Scientist: The target is a DUF3244 domain-containing protein: MLKLTLLLAFILIGSPVKNEKKDATSSIPSIEFSNPAIEFESGQPVFTKETVATLNKPDSEEVRISINDDVDVSVSSTQIELSSLINLSEGTYTILVQGKNYEETFGFTIK

The starting nanobody, numbered sequentially along its chain, is: EVQVVESGGGLVQPGGSLRLSCAASGFTFGEEMIFLAWYRQAPGNQHERVAIIKKKGKTDYRDSVKGRFTISRDNAKNTGYLQMNSLKSEDTAVYYCATAALVGGGPLPPERYWGQGTQVTVSS

Computed backbone of the complex, before any changes:
Amino acid sequence: MLKLTLLLAFILIGSPVKNEKKDATSSIPSIEFSNPAIEFESGQPVFTKETVATLNKPDSEEVRISINDDVDVSVSSTQIELSSLINLSEGTYTILVQGKNYEETFGFTIK
Amino acid sequence: EVQVVESGGGLVQPGGSLRLSCAASGFTFGEEMIFLAWYRQAPGNQHERVAIIKKKGKTDYRDSVKGRFTISRDNAKNTGYLQMNSLKSEDTAVYYCATAALVGGGPLPPERYWGQGTQVTVSS
Repeated sequence: MLKLTLLLAFILIGSPVKNEKKDATSSIPSIEFSNPAIEFESGQPVFTKETVATLNKPDSEEVRISINDDVDVSVSSTQIELSSLINLSEGTYTILVQGKNYEETFGFTIK
Repeated sequence: EVQVVESGGGLVQPGGSLRLSCAASGFTFGEEMIFLAWYRQAPGNQHERVAIIKKKGKTDYRDSVKGRFTISRDNAKNTGYLQMNSLKSEDTAVYYCATAALVGGGPLPPERYWGQGTQVTVSS
């Protein structure tokens, strides 16, 4: 029933229902892509292999990052290129960022 | 409609055990869940996460409960659990399950869902 368009809404907070935040990038983690999405599949933005995905964090507090539940590393950097953590070949990716008392999730596809 | 409902709380003596349940509807743990977490809140305190389980089964625990609490789930029953052993008075709180899921192939980021909580009271 509820569908969210990733590129039209910046949703970073784990509220119970629909948690869009236009101005919250400085206070919560976000992912920046170097190129615009080339299309959407099942509501996920799709990017080319040449696209750089960068996780931005508002501070240097340590977080744990999981990528498709395969990569599970702790980082403190305020900017982390996701390709430094995993080979971003063609595929669908779910990113879970665990802070001390929060979780933020992101999804995208590489073709 | 996605919902999660906690149950299994109660009054127990120190050293006792309880198992909390988190029943989910409107999505499936095996296919759509990204994580399930148990949070707790005692009066006057902020929420704190005590345990998390990820889609493929990896877990993490707050240090103060490690070795005493075990998070799990049963994908066939669409239910998560928190087994709490060796309970202490400091474990007294309302316990909440929280989850995030990709529902129905909708747009990302995934939606996050909370229940209303279940009270756990540990007193001698």

Colleague: All structures and binding effects here are model predictions, so experiments might show something different.

Scientist: Can you tell me whether arginine in place of Leu102, in the binder's CDR3, improves affinity?

Colleague: Yes, predicted affinity improves, and this mutant becomes the parent sequence. Leucine only grazes the target's Gln44 and Thr94, whereas arginine hydrogen-bonds to Thr94 as the binder shifts. A long hydrogen-bond donor seems to suit these polar strand residues better.

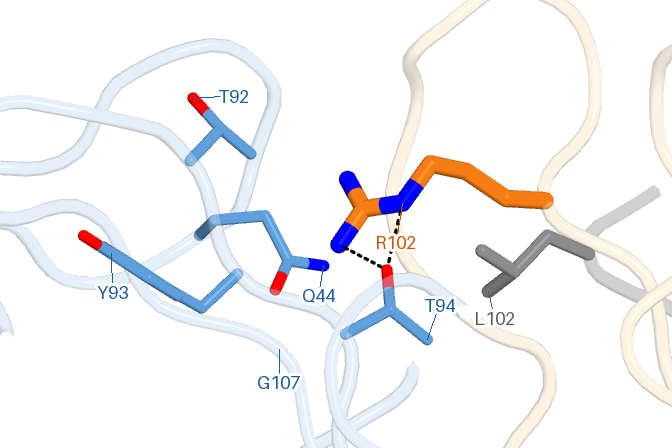
Arginine in place of Leu102, with the old side chain gray, the new one orange, and target residues including Gln44 and Thr94 blue. The close-ups each come from a single predicted structure, whose polar contacts are dashed; the description keeps to bonds found in a majority of the models.

Scientist: I'm tempted to drop methionine in place of Leu108, also in CDR3. Would I miss a better binder?

Colleague: No, it is predicted to bind about the same, so the parent sequence stays. Leucine rests against the target's Thr105 and Phe106; in an altered pose, methionine meets Gln44 and Gly107 instead. Binder Trp114 also leaves target Pro16. The gains and losses may roughly cancel.

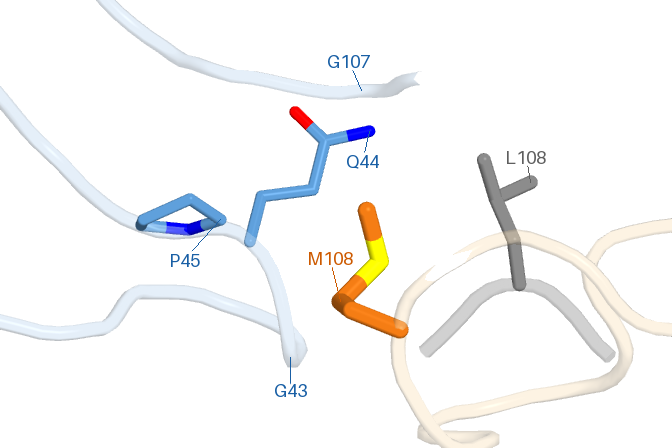
Methionine in place of Leu108 near target Gln44 and Gly107, with the old binder overlaid on the new pose.

Scientist: Is the CDR3 mutant with phenylalanine in place of Arg112 and histidine in place of Tyr113 better than the parent sequence?

Colleague: No, it's predicted to be far poorer, with no reliable placement on the target. Phenylalanine cannot keep arginine's salt bridge to target Glu103, while Tyr113 has no consistent contact to lose. Either substitution could be responsible.

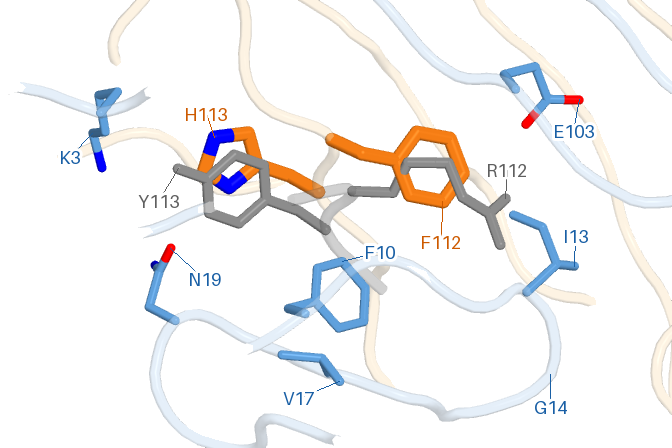
Phenylalanine in place of Arg112 and histidine in place of Tyr113, overlaid on the earlier pose near target Val17 and Glu103.

Scientist: Could isoleucine in place of Phe35, in CDR1, boost binding?

Colleague: No, binding is expected to fall sharply, and the mutant's pose is uncertain. Phe35 lies across the target's Leu96, Glu103 and Thr105. A smaller, branched side chain probably cannot cover that strand surface as the flat ring does.

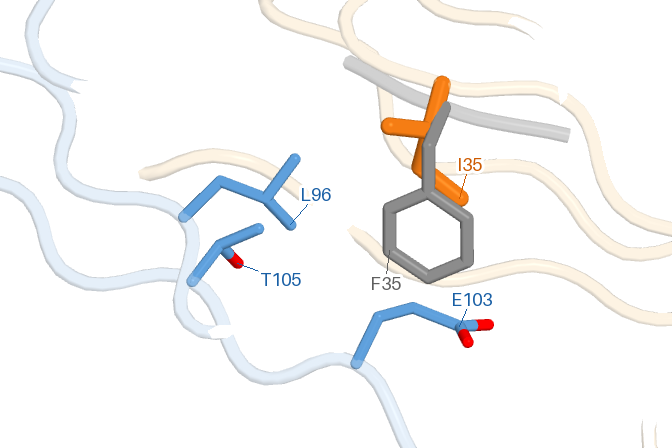
Isoleucine in place of Phe35, with target Leu96, Glu103 and Thr105.

Scientist: Does affinity improve with asparagine in place of Lys56 and serine in place of Lys58, both in CDR2?

Colleague: No, computed affinity drops steeply, and no dependable pose emerges. Lys56 forms a salt bridge with target Asp70, and Lys58 with target Asp72. Removing two positive charges facing this acidic stretch is the likely cost, though their shares cannot be separated.

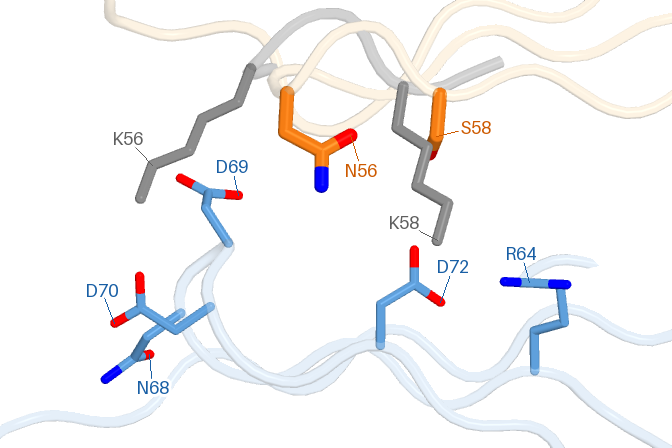
Asparagine in place of Lys56 and serine in place of Lys58, with target Asp69, Asp70 and Asp72.

Scientist: Would dropping serine in place of Asp60, in CDR2, from the panel mean missing a better binder?

Colleague: No, drop it; predicted binding declines. Both residues hydrogen-bond to target Gln98, so that contact doesn't explain the result. The binder moves and its Trp114 leaves target Pro16, but the Met108 mutant loses that contact without penalty.

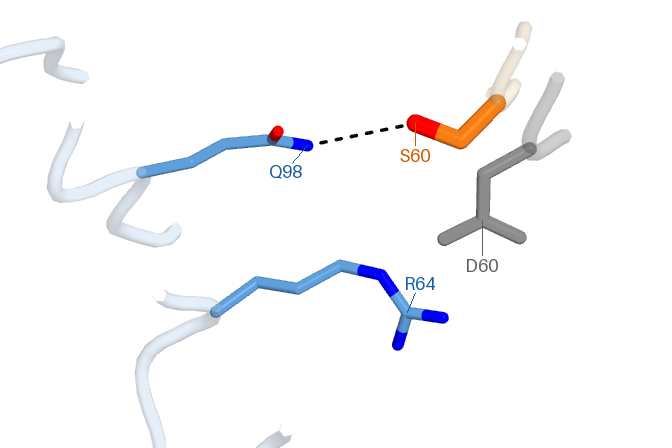
Serine in place of Asp60, with target Arg64 and Gln98.

Scientist: Is the version with asparagine in place of Tyr113 a better binder than the parent sequence?

Colleague: No, it's modelled as much poorer and cannot be placed with confidence. Tyr113 has no stable target partner, so contacts offer no explanation. Its ring might support the shape of CDR3.

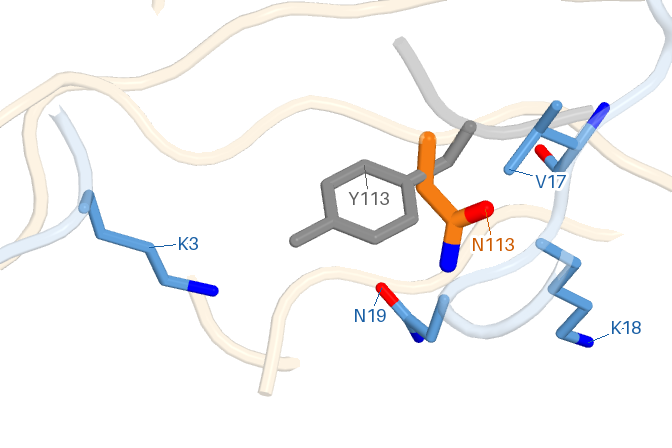
Asparagine in place of Tyr113, overlaid on the earlier pose near target Val17, Lys18 and Asn19.

Scientist: Could proline in place of Asp60 strengthen binding?

Colleague: No, it is expected to weaken binding greatly, leaving the pose unresolved. Proline's side chain cannot keep aspartate's hydrogen bond to target Gln98, and its ring may distort the binder's backbone.

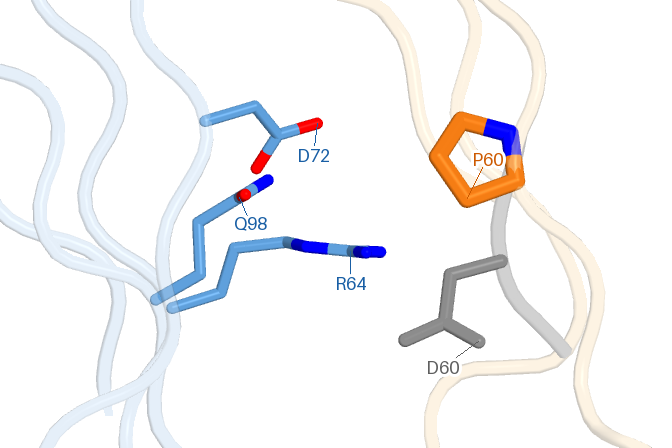
Proline in place of Asp60, with target Arg64, Asp72 and Gln98.

Scientist: Can you tell me whether serine in place of Ala37, in CDR1, plus arginine in place of Lys55, in CDR2, improves affinity?

Colleague: Yes, predicted affinity improves, and both enter the parent sequence. Alanine hardly reaches target Glu103, whereas serine's hydroxyl hydrogen-bonds to it. Lysine only brushes target Asp69, whereas arginine forms a salt bridge. The pose shifts and binder Trp114 leaves target Pro16. Either new bond, or both, could supply the gain.

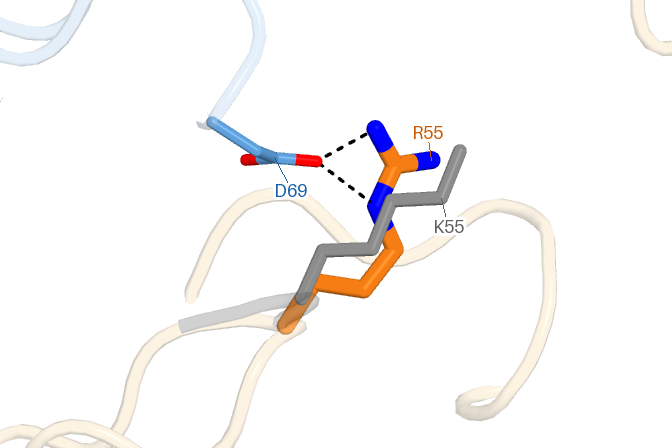
Arginine in place of Lys55, with target Asp69.

Scientist: I'm tempted to drop the mutant with leucine in place of Phe29, in CDR1, and serine in place of Glu111, in CDR3. Would I miss anything?

Colleague: Yes, keep it; it is predicted to bind better and becomes the parent sequence. Neither position touches the target consistently, before or after, so the contacts leave this gain unexplained.

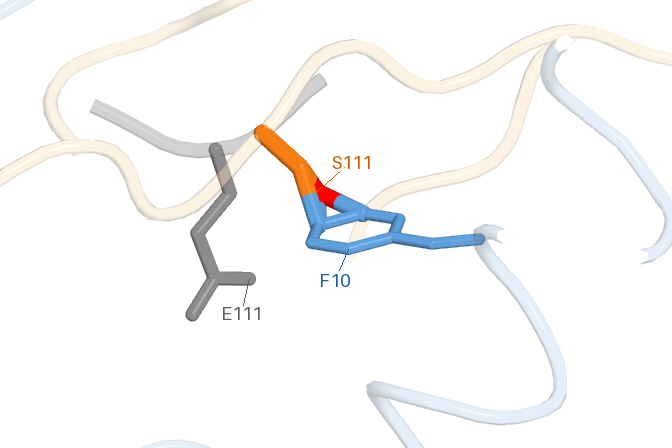
Serine in place of Glu111 near target Phe10, with the old binder overlaid on the new pose.

Scientist: Does the mutant with histidine in place of Arg55 bind better than the parent sequence?

Colleague: No, it's a poorer binder in the predictions. Histidine still lies against target Asp69 but loses the salt bridge, presumably because it is mostly uncharged. Binder Ile34 also leaves target Leu96, and a bridge gained between binder Lys56 and target Asp70 apparently doesn't compensate.

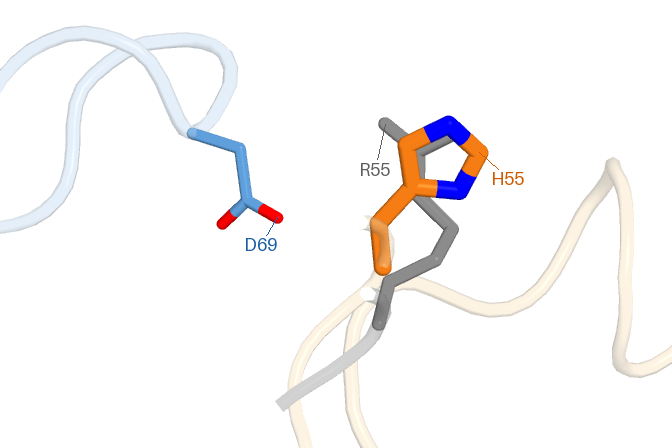
Histidine in place of Arg55, with target Asp69.

Scientist: Could serine in place of Pro107, in CDR3, boost binding?

Colleague: Yes, it is expected to, and it joins the parent sequence. Proline sits against target Ser42, which serine only skims. The binder resettles, bringing Pro109 onto target Gly43 and Pro110 onto target Thr105 and Phe106. Meanwhile Leu108 leaves target Phe106, and Arg112 loses its salt bridge to target Glu103. A freer backbone may let the neighbouring prolines fit better.

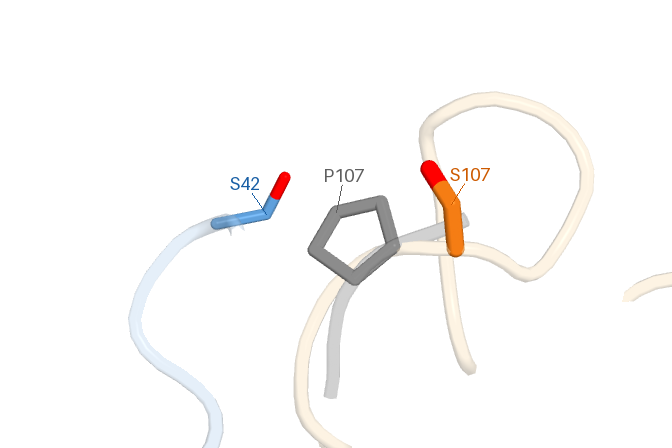
Serine in place of Pro107, with target Ser42.

Scientist: Does affinity improve with alanine in place of Ser37 and leucine in place of Arg102, restoring two starting residues?

Colleague: No, computed affinity drops a long way. The pose shifts, and Ser37's hydrogen bond to target Glu103 disappears, as do Arg102's to the target's Gln44, Thr94 and Tyr93 backbone. The nonpolar replacements make only glancing contact. Those lost bonds probably matter, though this pair doesn't isolate serine's contribution.

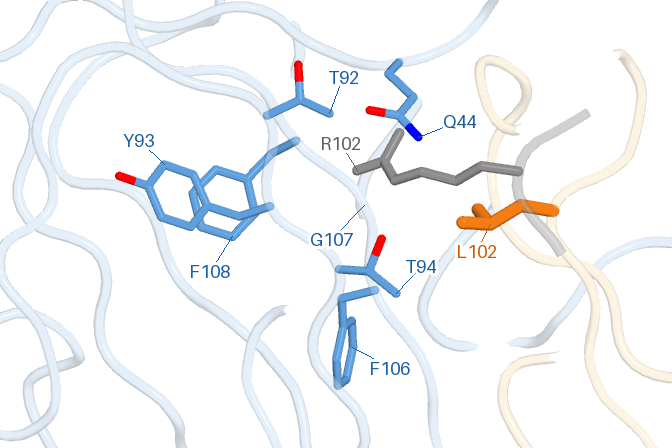
Leucine in place of Arg102, with target Gln44, Tyr93 and Thr94.

Scientist: If I drop asparagine in place of Arg112, am I missing a better binder?

Colleague: No, drop it; predicted binding declines severely, with no trustworthy pose. In the parent sequence, Arg112 now forms a salt bridge with target Glu104 and hydrogen-bonds to the backbone of target Glu103. Asparagine lacks the charge and probably the reach.

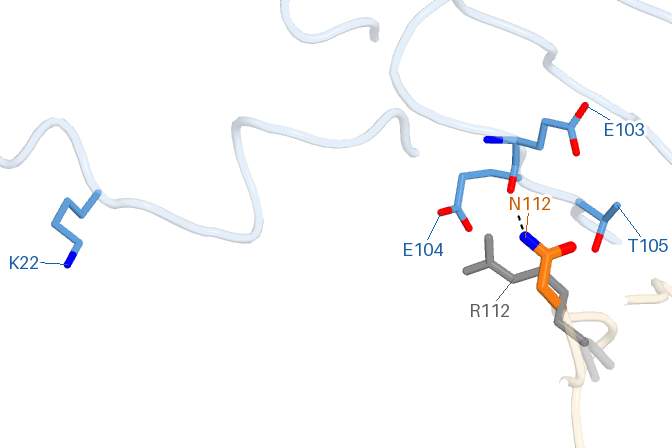
Asparagine in place of Arg112, with target Glu103 and Glu104.

Scientist: Is the version with serine in place of Pro110, in CDR3, better than the parent sequence?

Colleague: No, it's predicted to be far poorer. Proline covers the target's Thr105, Phe106 and Gly107, while serine makes a backbone-to-backbone hydrogen bond with Thr105. The shifted binder gains other backbone bonds, but its Arg55 loses the bridge to target Asp69, and its Arg49 loses contacts with target Gln98 and Asn101. Proline's ring may hold the wider interface in register.

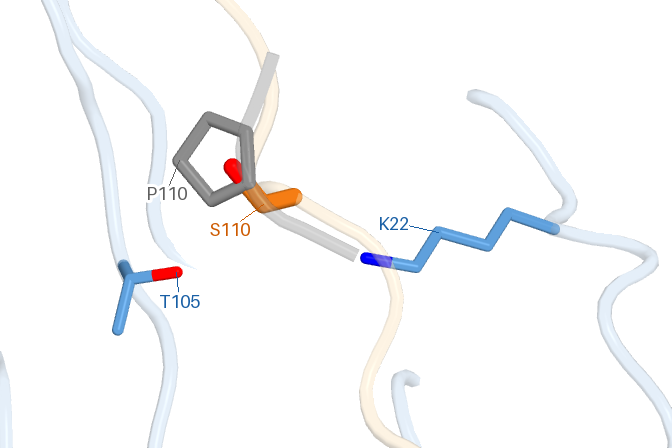
Serine in place of Pro110 near target Lys22 and Thr105, with the old binder overlaid on the new pose.

Scientist: Could leucine in place of Pro110, together with glutamate in place of Arg112, boost binding?

Colleague: No, modelled binding is greatly reduced, and the placement is unreliable. Leucine removes the rigid ring lying along the target's strand, and glutamate puts a negative charge where arginine pairs with target Glu104. Poorer fit, repulsion or both could be at work.

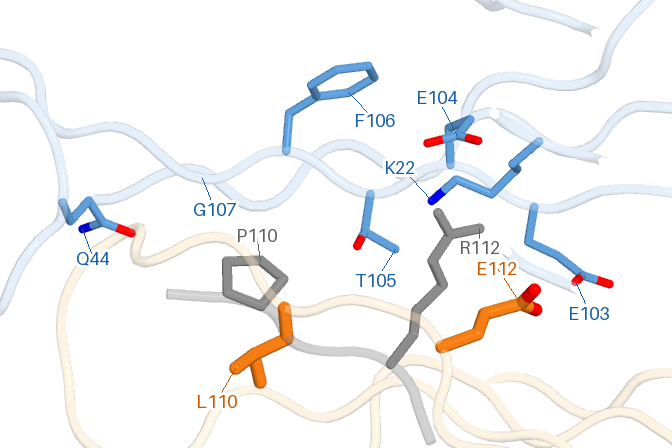
Leucine in place of Pro110 and glutamate in place of Arg112, overlaid on the earlier pose near target Glu103 through Gly107.

Scientist: Can you tell me whether asparagine in place of Pro110 improves affinity?

Colleague: No, predicted affinity drops sharply. Proline's close fit gives way to faint contact with target Glu104 and Thr105. As the binder moves, Arg102 loses its bonds to target Gln44 and Tyr93, and Pro109 leaves target Gly43, although Arg112 regains its bridge to target Glu103. Again, proline seems to position the loop.

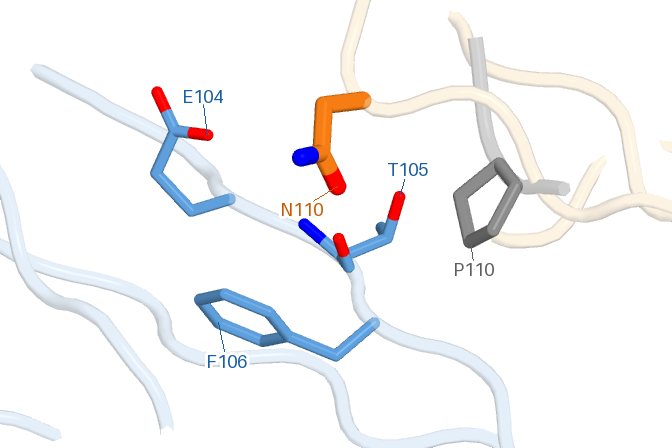
Asparagine in place of Pro110 near target Glu104, Thr105 and Phe106, with the old binder overlaid on the new pose.

Scientist: Would I miss a better binder by dropping the mutant with arginine in place of Ser37 and alanine in place of Pro109?

Colleague: No, drop it; computed binding is far weaker, with no clear pose. Arginine may be too bulky where serine bonds to target Glu103, and alanine offers less surface than proline to target Gly43 and Gln44. Neither can be singled out.

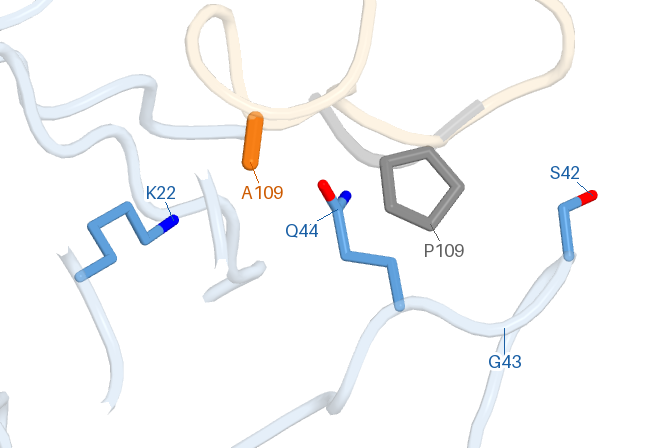
Alanine in place of Pro109, overlaid on the earlier pose near target Gly43 and Gln44.

Scientist: Could threonine in place of Phe35 strengthen binding?

Colleague: No, a large loss is expected, and no convincing complex emerges. Threonine, branched like isoleucine and smaller still, probably cannot replace the ring's broad contact with target Leu96, Glu103 and Thr105.

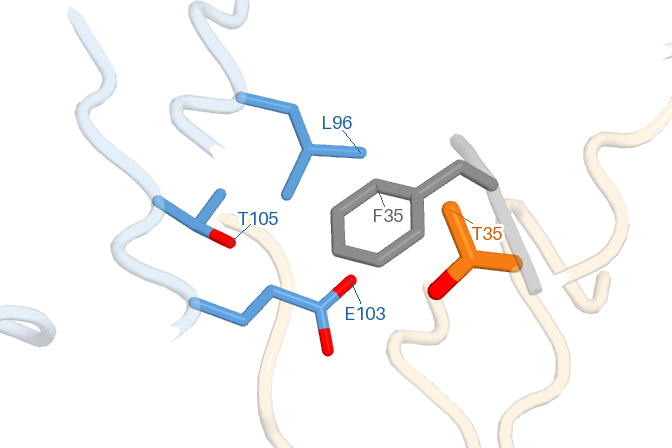
Threonine in place of Phe35, with target Leu96, Glu103 and Thr105.

Scientist: Which design comes out best overall?

Colleague: The one carrying Leu29, Ser37, Arg55, Arg102, Ser107 and Ser111. It is predicted to bind far better than the starting nanobody, with a confidently modelled interface: EVQVVESGGGLVQPGGSLRLSCAASGFTLGEEMIFLSWYRQAPGNQHERVAIIKRKGKTDYRDSVKGRFTISRDNAKNTGYLQMNSLKSEDTAVYYCATAARVGGGSLPPSRYWGQGTQVTVSS

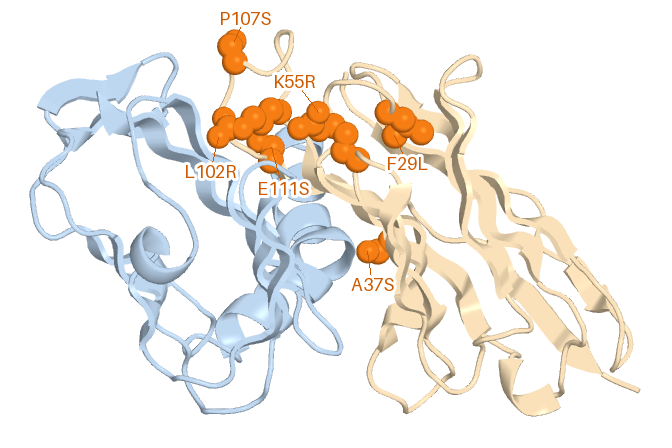
The final complex, with the target pale blue, the binder pale orange, and side chains that differ from the start as orange spheres.

Scientist: So what does this target want from a binder?

Colleague: The predictions favor rings against its strands: aromatic Phe35 over target Leu96, Glu103 and Thr105, and rigid Pro110 along target Thr105 through Gly107. They also favor positive side chains facing its acidic residues, with Arg55 at target Asp69, Lys54 and Lys58 at target Asp72, and Arg112 at target Glu104.

Hydrogen-bond donors complete the fit. Long Arg102 reaches the target's Gln44, Tyr93 and Thr94, while small Ser37 joins framework Tyr39 and Arg49 around target Glu103. The case for binder Tyr39, Arg49 and Lys54 rests on modelled contacts alone.

The predictions disfavor smaller branched residues at binder position 35, removing positive charge from CDR2 or position 112, and replacing Asp60, Pro110 or Tyr113, even though that tyrosine has no steady target partner. Prolines need judging individually: the favored CDR3 has serine at 107 and keeps proline at 110.